The target is the bacterial small ribosomal subunit protein bS6. The binding site spans several of its strands and the adjoining loops, and combines a hydrophobic patch with charged and polar residues.

Target sequence: MRKYEMMVIARPDLDEAGLQALSDKIAELITSNGGTVESQDAWKKQRLAYEIKHLREGFYSVFNFTGEPRTANELNRVLKITDEVVRFLIVRPAE

Starting design, a helical minibinder of 74 residues: SEKEKEEQMQAVMNFIQEYFNGHKEIEKVAEEVKQDKPNRKELLKKLIRLVEKHDDDISKILVRRLKGLLKELQ

This is the structural model for those sequences.
Amino acid sequence: MRKYEMMVIARPDLDEAGLQALSDKIAELITSNGGTVESQDAWKKQRLAYEIKHLREGFYSVFNFTGEPRTANELNRVLKITDEVVRFLIVRPAE
Amino acid sequence: SEKEKEEQMQAVMNFIQEYFNGHKEIEKVAEEVKQDKPNRKELLKKLIRLVEKHDDDISKILVRRLKGLLKELQ
């Protein structure tokens, strides 16, 4: 098991239910692929430093999870084609 | 492993280039870090200084990640 940190930037037009559905999708991807969600920060709306996909703002959250390389690989694969996700970054935390 | 550390370096640099699309100096320095030149530590320090000028929460998270990468280079 390895520790992972993922930052997700989501579309600014999601409501509370939409953000919860995205969180649930991410959690299911993690647990279905050998991982465990350790924590997730509350979604915050943030002005982006630069325009991304014609958006000047977005919601962001940080997920801390444990899992296997296949856990992170599946997140990478699925989130790249998830319309609600503008950008994401998965790293192993510095130790 | 050294391979995993390099993969993380590339992923963080790619994200920074995408997030700061349009900031030519940040994009250039991040690209130079990806090339693994002898001055990589100095390039990371420069990138940290450039990103720190932005006060949004995403930039603050990126600074934390960059500092972690710098620490691992020794």
């Amino acid at each position: 098991m390895r520790k992972y940190e993922m930052m997700v930037i989501a579309r600014p037009d999601l409501d509370e239910a939409g953000l919860q559905a995205l969180s649930d999708k991410i959690a299911e991807l993690i647990t279905s692929n050998g991982g465990t969600v350790e924590s997730q920060d509350a979604w915050k709306k943030q002005r982006l430093a630069y325009e991304i996909k014609h958006l000047r703002e977005g919601f962001y959250s940080v997920f801390n999870f444990t899992g296997e390389p296949r856990t992170a690989n599946e997140l990478n694969r699925v989130l790249k084609i998830t319309d609600e996700v503008v950008r994401f970054l998965i790293v192993r935390p510095a130790e | 492993s050294e391979k995993e550390k390099e993969e993380q370096m590339q992923a963080v640099m790619n994200f920074i280039q995408e997030y700061f699309n349009g900031h030519k100096e940040i994009e250039k320095v991040a690209e130079e870090v990806k090339q693994d030149k002898p001055n990589r530590k100095e390039l990371l320090k420069k990138l940290i200084r450039l990103v720190e000028k932005h006060d949004d929460d995403i930039s603050k998270i990126l600074v934390r990640r960059l500092k972690g990468l710098l620490k691992e280079l020794q």

The patch includes target Met7, Ile9, Tyr60, Leu89 and Val91, with the target's Leu48 to Ile52 loop alongside. The binder meets this surface mainly through its first and fourth helices. All structures and binding effects described here are computed predictions, however plausible, and none is measured. Each mutant is made from the best design so far and compared with it. Residues belong to the binder unless marked as the target's.

## Mutant 1

With Val12 to Leu and Ile61 to Val, predicted binding is greatly reduced. In the first helix, Val12 rests against target Leu89, which the larger leucine only grazes. In the fourth, shortening Ile61 keeps its contact with target Met7 but loses target Tyr60, and Asp57 trades its hydrogen bond to that tyrosine for one to target Gln46. Either mutation could spoil a close hydrophobic fit.

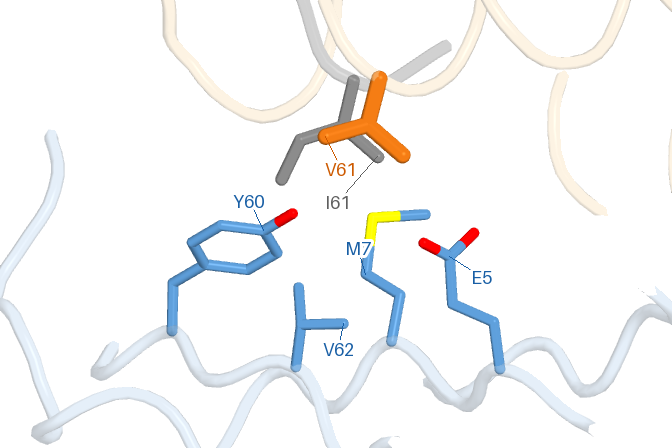
Ile61 to Val near target Met7 and Tyr60, with the old side chain gray, the new one orange and target residues blue. Only one of the repeated predictions is pictured each time, with dashes for its possible hydrogen bonds; some don't hold up in repeat predictions, and the text doesn't count them.

## Mutant 2

Gln8 to Phe and Tyr19 to Arg send computed binding sharply down. Both lie in the first helix, where Gln8 hydrogen-bonds to the backbone of target Arg92 and Tyr19 nestles among target Ile9, Leu48, Ala49 and Ile52. The mutant cannot be placed reliably on the target, so its contacts are unknown, though a charged arginine would probably suit that nonpolar setting poorly.

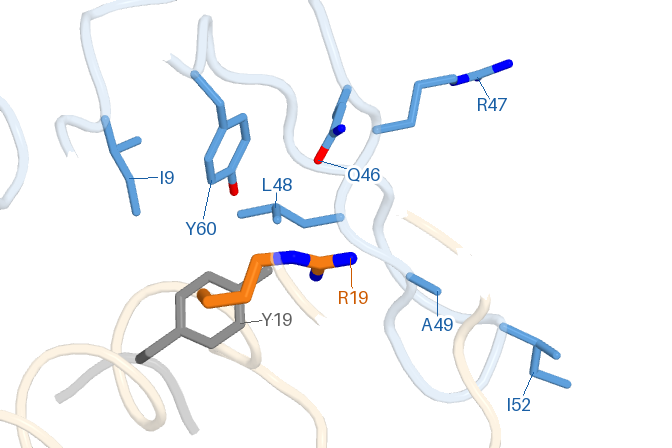
Tyr19 to Arg among target Ile9, Leu48, Ala49 and Ile52.

## Mutant 3

After Gln8 to Met and Asp56 to Pro, the modelled interface deteriorates severely. Methionine lies against target Val91 and Arg92 but lacks the hydrogen bond that glutamine's amide makes. The loop residue Asp56 leans on target Gln46, which proline merely brushes. The missing bond or a stiffened loop may be responsible.

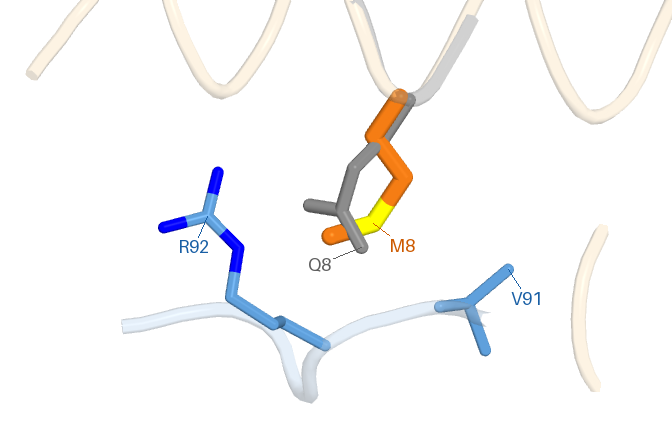
Gln8 to Met beside target Val91 and Arg92.

## Mutant 4

Glu4 to Arg and Asn21 to Gly leave predicted binding essentially unchanged. Glu4, early in the first helix, forms salt bridges with target Arg2 and Arg92, whereas arginine brings a like charge against the latter. This tolerance suggests that the bridges contribute little. Loop position 21 skims target Tyr50 with either residue.

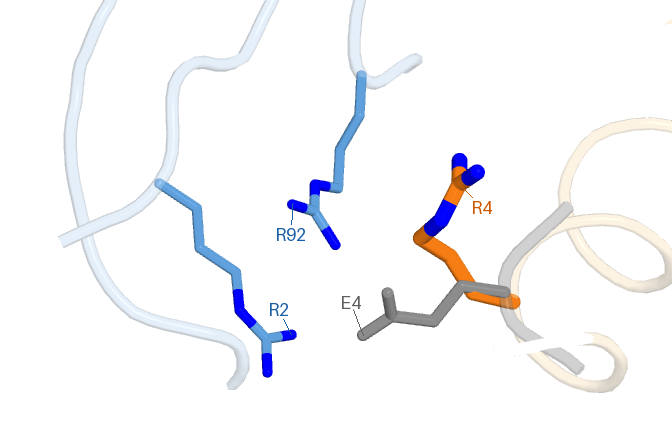
Glu4 to Arg near target Arg2 and Arg92.

## Mutant 5

With Phe20 to Leu and Ile58 to Val, computed binding stays about level. Leucine at loop position 20 keeps the contact with target Tyr50 but gives up target Ala49. In the fourth helix, Val58 still reaches target Met7, Ile9 and Tyr60. Both positions appear to accept a somewhat smaller hydrophobic side chain.

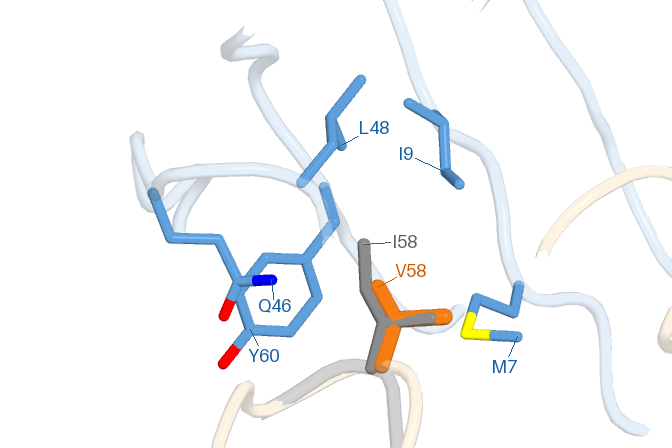
Ile58 to Val with target Met7, Ile9 and Tyr60.

## Mutant 6

Gln8 to Tyr and His23 to Ile cause a large reduction in predicted binding. Like methionine, Tyr8 touches target Val91 and Arg92 without bonding to the backbone. In the loop, Ile23 loses histidine's contact with target Tyr50, and Phe20 also parts from that ring. Two regions are disturbed, so the loss cannot be assigned to either alone.

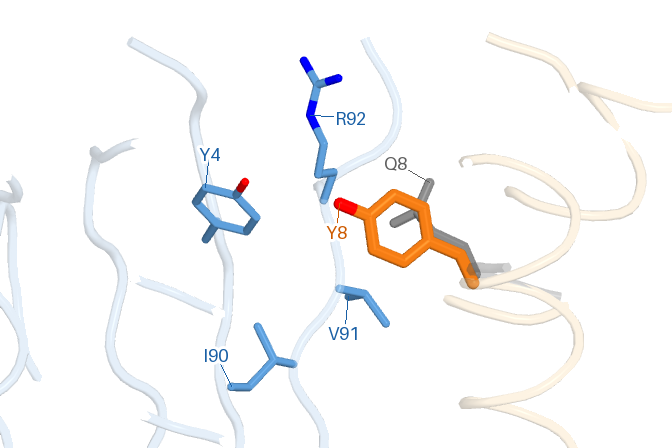
Gln8 to Tyr near target Ile90, Val91 and Arg92.

## Mutant 7

Lys3 to Gln and Glu72 to Ala make no appreciable difference to computed binding. These positions, in the first and fourth helices, have no stable target contact before or after. The salt bridge from Asp57 to target Lys44 disappears, which hints that it is dispensable.

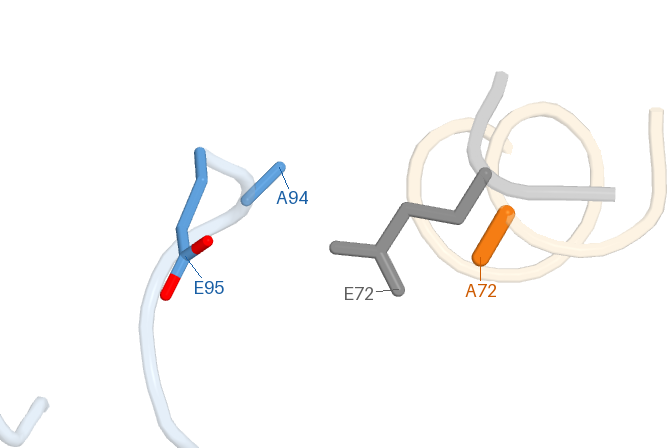
Glu72 to Ala with target Ala94 and Glu95.

## Mutant 8

With Lys71 to Leu and Glu72 to Gly, predicted binding is about the same. Neither the old nor the new residues engage the target steadily. Glycine usually weakens a helix, but may cost little this close to the end of the chain.

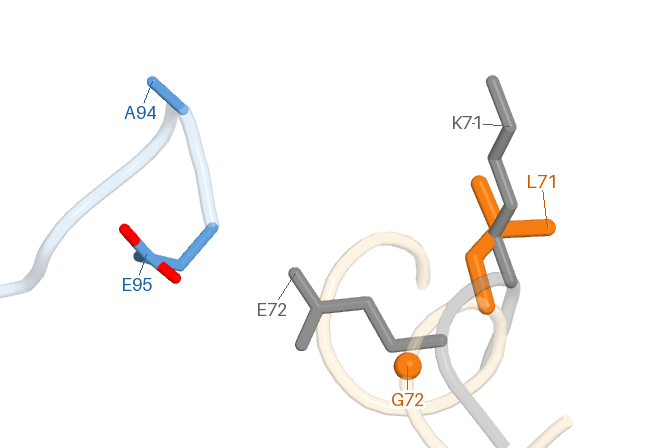
Lys71 to Leu and Glu72 to Gly with target Ala94 and Glu95.

## Mutant 9

Tyr19 to Met and Asp57 to Trp make the modelled interface deteriorate markedly. Methionine retains target Ile9 and Ile52 but loses target Leu48 and Ala49, including tyrosine's hydrogen bond to the alanine backbone. In the fourth helix, Asp57 pairs with target Lys44 and hydrogen-bonds to target Gln46 and Tyr60, while tryptophan simply lies against the last two. Phe15 also loses touch with target Arg87. Nonpolar contact seems a poor substitute for the polar bonds at one or both positions.

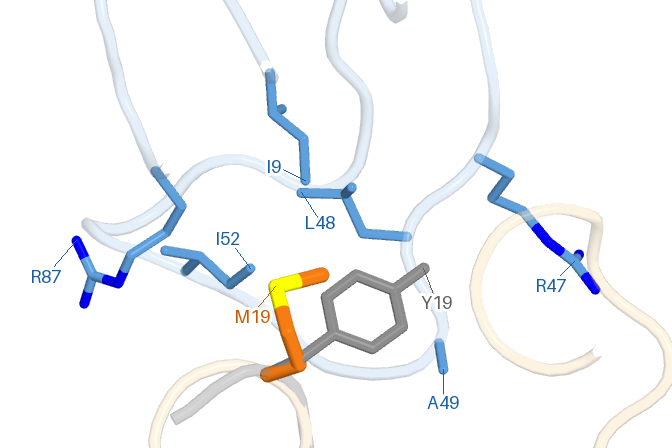
Tyr19 to Met among target Ile9, Leu48, Ala49 and Ile52.

## Mutant 10

With Phe20 to Arg and Asn21 to Gly, computed binding goes down. Arginine preserves the contacts with target Ala49 and Tyr50, and position 21 still grazes that tyrosine. However, Tyr19 loses target Leu48 and Phe15 loses target Arg87. Since Gly21 is tolerated in mutant 4, the likelier cause is arginine, whose charge and flexibility may unsettle the neighboring aromatic residues.

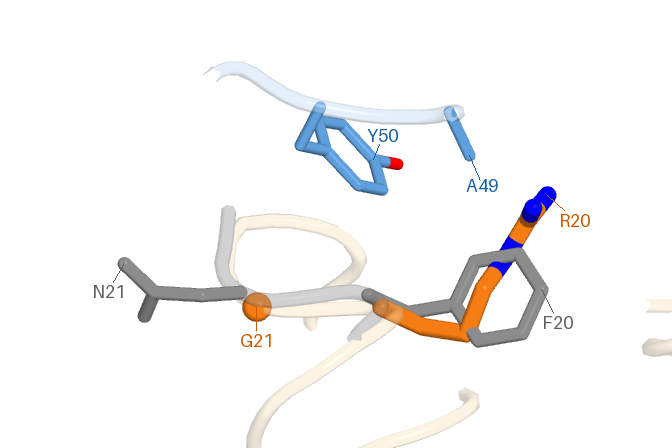
Phe20 to Arg and Asn21 to Gly beside target Ala49 and Tyr50.

## Mutant 11

Gln8 to Leu and Asp57 to His reduce predicted binding steeply. No dependable bound arrangement emerges, so new contacts cannot explain the result. Leucine cannot reproduce glutamine's hydrogen bond to target Arg92, and histidine changes both shape and charge where aspartate meets target Lys44, Gln46 and Tyr60. Either could contribute.

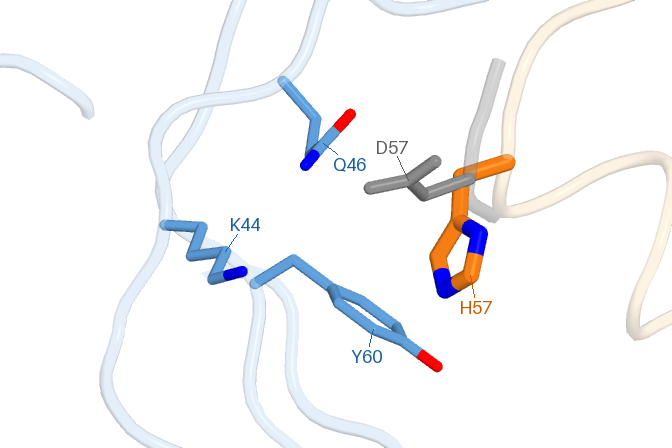
Asp57 to His near target Lys44, Gln46 and Tyr60.

## Mutant 12

With Gln8 to Asn and Arg65 to Tyr, the modelled interface improves greatly. The shorter amide of Asn8 keeps the bond to the backbone of target Arg92 and sits against target Val91. In the fourth helix, Tyr65 replaces arginine's salt bridge to target Glu5 with a hydrogen bond, retains target Val91 and adds target Leu89. Glu4 also settles against target Arg92.

A better placed amide, a ring that serves both polar and nonpolar neighbors, or both may account for the gain. This mutant becomes the best design so far, and both mutations are carried forward.

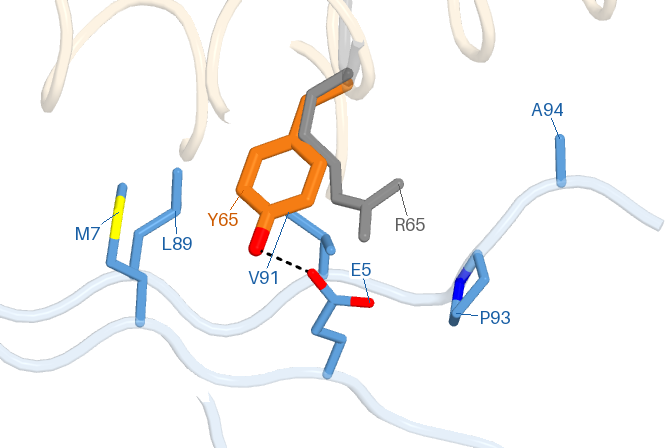
Arg65 to Tyr with target Glu5, Leu89 and Val91.

## Mutant 13

Val12 to Met and Ile61 to Phe drive computed binding far down. Met12 still meets target Leu89, while Phe61 keeps target Met7 but exchanges target Tyr60 for target Glu5 and Val62. Asp57 gains a hydrogen bond to target Gln46, yet Asn8 loses its backbone bond and its contact with target Val91, and Glu4 no longer rests on target Arg92. The extra bulk may wedge the first helix away from the target.

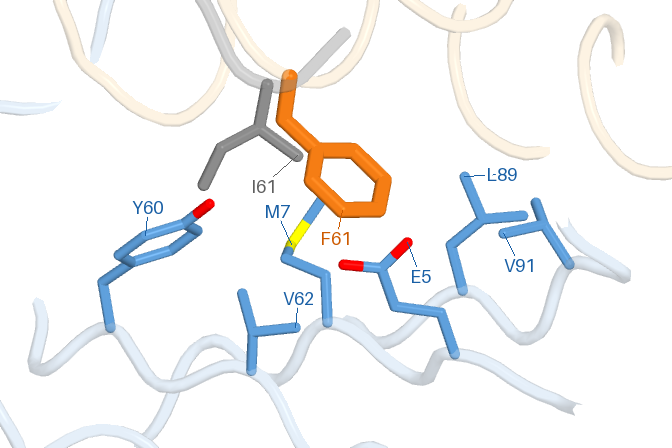
Ile61 to Phe among target Glu5, Met7, Tyr60 and Val62.

## Mutant 14

After Arg64 to Lys and Glu72 to Asp, predicted binding is effectively unchanged. Both fourth-helix mutations conserve charge, and lysine maintains the salt bridge to target Glu5. Glu72 touches target Ala94 in the best design so far, and the shorter aspartate scarcely reaches it, apparently at little cost.

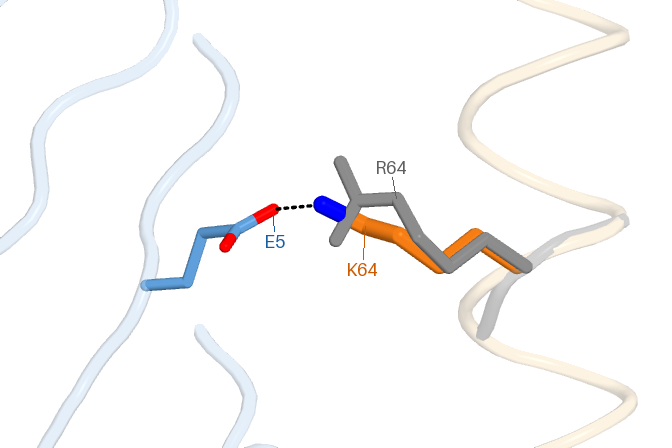
Arg64 to Lys beside target Glu5.

## Mutant 15

With Glu18 to Tyr and Leu62 to Phe, the modelled interface deteriorates substantially. In the first helix, Tyr18 lies against target Ile52 and Arg87 but cannot form glutamate's salt bridge to the arginine. Position 62, in the fourth helix, contacts target Met7 either way. The lost charge pair or crowding by the new rings could explain the decline.

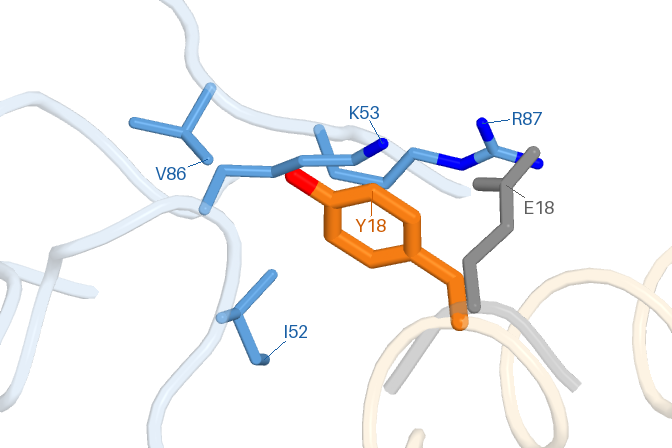
Glu18 to Tyr near target Ile52 and Arg87.

## Mutant 16

Asn8 to Leu and Glu72 to Gly bring computed binding down. Leucine stays against target Val91 but forfeits the hydrogen bond to target Arg92. Glycine loses target Ala94, while Ile58 gains a contact with target Gln46. Position 72 tolerates change in earlier mutants, so the missing amide at position 8 is the more probable cause.

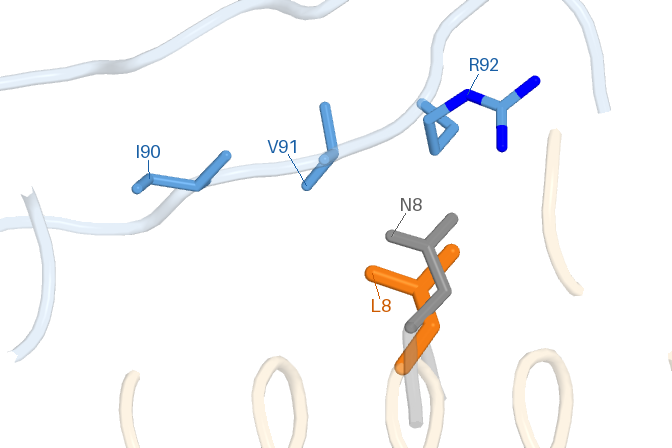
Asn8 to Leu beside target Ile90, Val91 and Arg92.

## Mutant 17

With Glu42 to Ala and Tyr65 to His, predicted binding holds roughly steady. Position 42, in the third helix, makes no lasting target contact in either form. His65 keeps the hydrogen bond to target Glu5 but loses target Leu89 and Val91. This suggests that tyrosine's hydrophobic contacts are not essential, and cautions against crediting them for the gain in mutant 12.

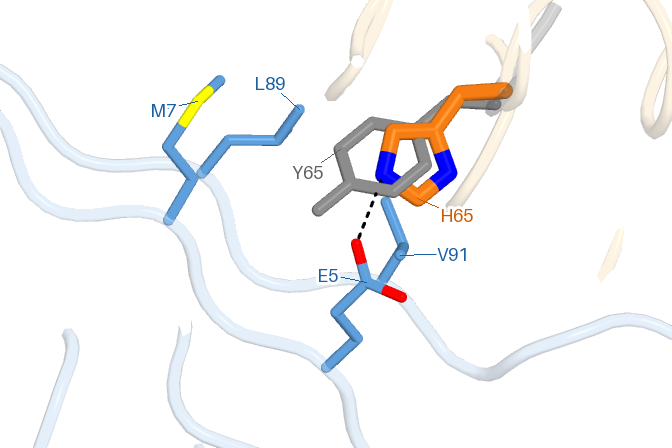
Tyr65 to His with target Glu5, Met7, Leu89 and Val91.

## Mutant 18

Glu4 to Asp and Glu18 to Ser leave computed binding much as it is. Asp4 keeps the salt bridge to target Arg2 and adds one to target Arg92. Ser18 replaces the salt bridge to target Arg87 with a hydrogen bond. Unless these effects cancel, a small polar residue suffices at position 18, which points toward bulk as the problem in mutant 15.

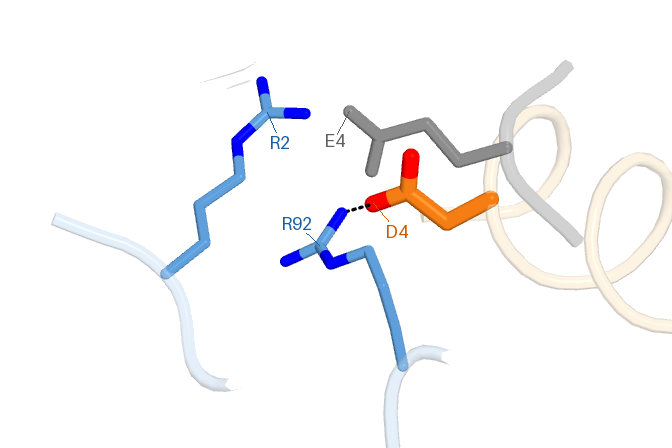
Glu4 to Asp near target Arg2 and Arg92.

## Mutant 19

With His23 to Asp and His54 to Tyr, predicted binding is improved. Both positions lie in loops, and Asp23 preserves the contact with target Tyr50. Where His54 only brushes target Ala49 and Tyr50, the longer Tyr54 rests against both and hydrogen-bonds to the latter. Asn21 also gains a hydrogen bond to the backbone of target Glu51. Fuller engagement of this target loop plausibly explains the gain, although neither mutation is tested alone. Both are kept.

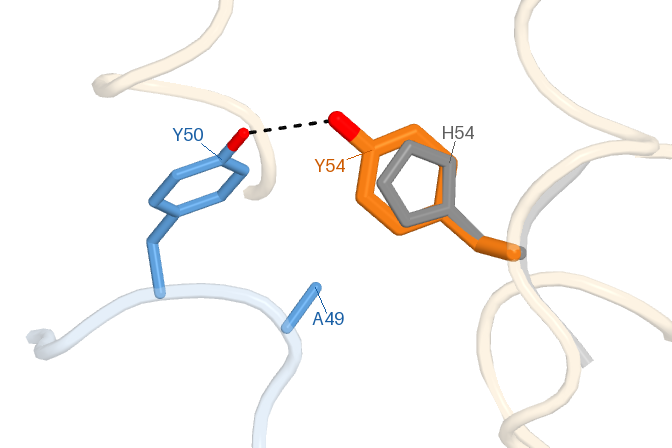
His54 to Tyr beside target Ala49 and Tyr50.

## The final design and what the predictions favor

Mutant 19 is the best design overall, with predicted binding greatly improved over the start and a confidently modelled interface. It carries Gln8 to Asn, His23 to Asp, His54 to Tyr and Arg65 to Tyr.

Final sequence: SEKEKEENMQAVMNFIQEYFNGDKEIEKVAEEVKQDKPNRKELLKKLIRLVEKYDDDISKILVRYLKGLLKELQ

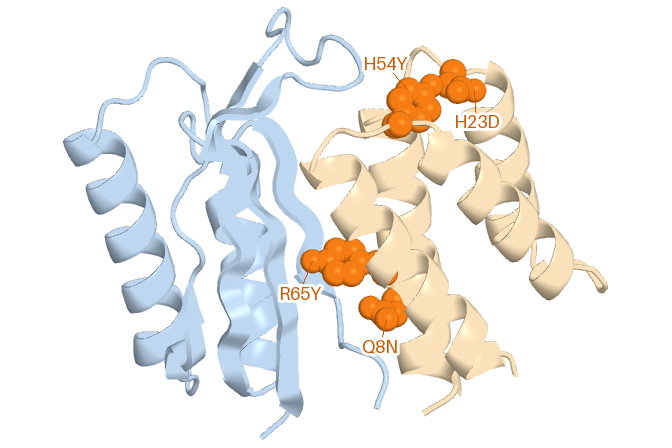
The final complex, with the target pale blue, the binder pale orange and side chains that differ from the start shown as orange spheres.

The predictions favor a closely fitted hydrophobic center. Val12, Phe15, Ile58, Ile61 and Leu62 cover target Met7, Ile9, Tyr60 and Leu89, although Phe15 is never mutated. Along the target's Leu48 to Ile52 loop, the favored arrangement has tyrosines at positions 19 and 54, each combining ring contact with a hydrogen bond, and a hydrophobic residue at 20.

Around this center, the predictions favor an amide at position 8 that bonds to the backbone of target Arg92, aspartate at 57 facing target Gln46 and Tyr60, and tyrosine or histidine at 65 bonding to target Glu5. Individual salt bridges appear less important, and positions 3, 4, 42, 71 and 72 seem permissive.

The changes to avoid are removing the amide at position 8, replacing Tyr19 or Asp57, putting arginine at 20, resizing 12 and 61, and adding rings at 18 and 62. Each of these preferences is inferred from paired mutations, so the role of any single position remains provisional.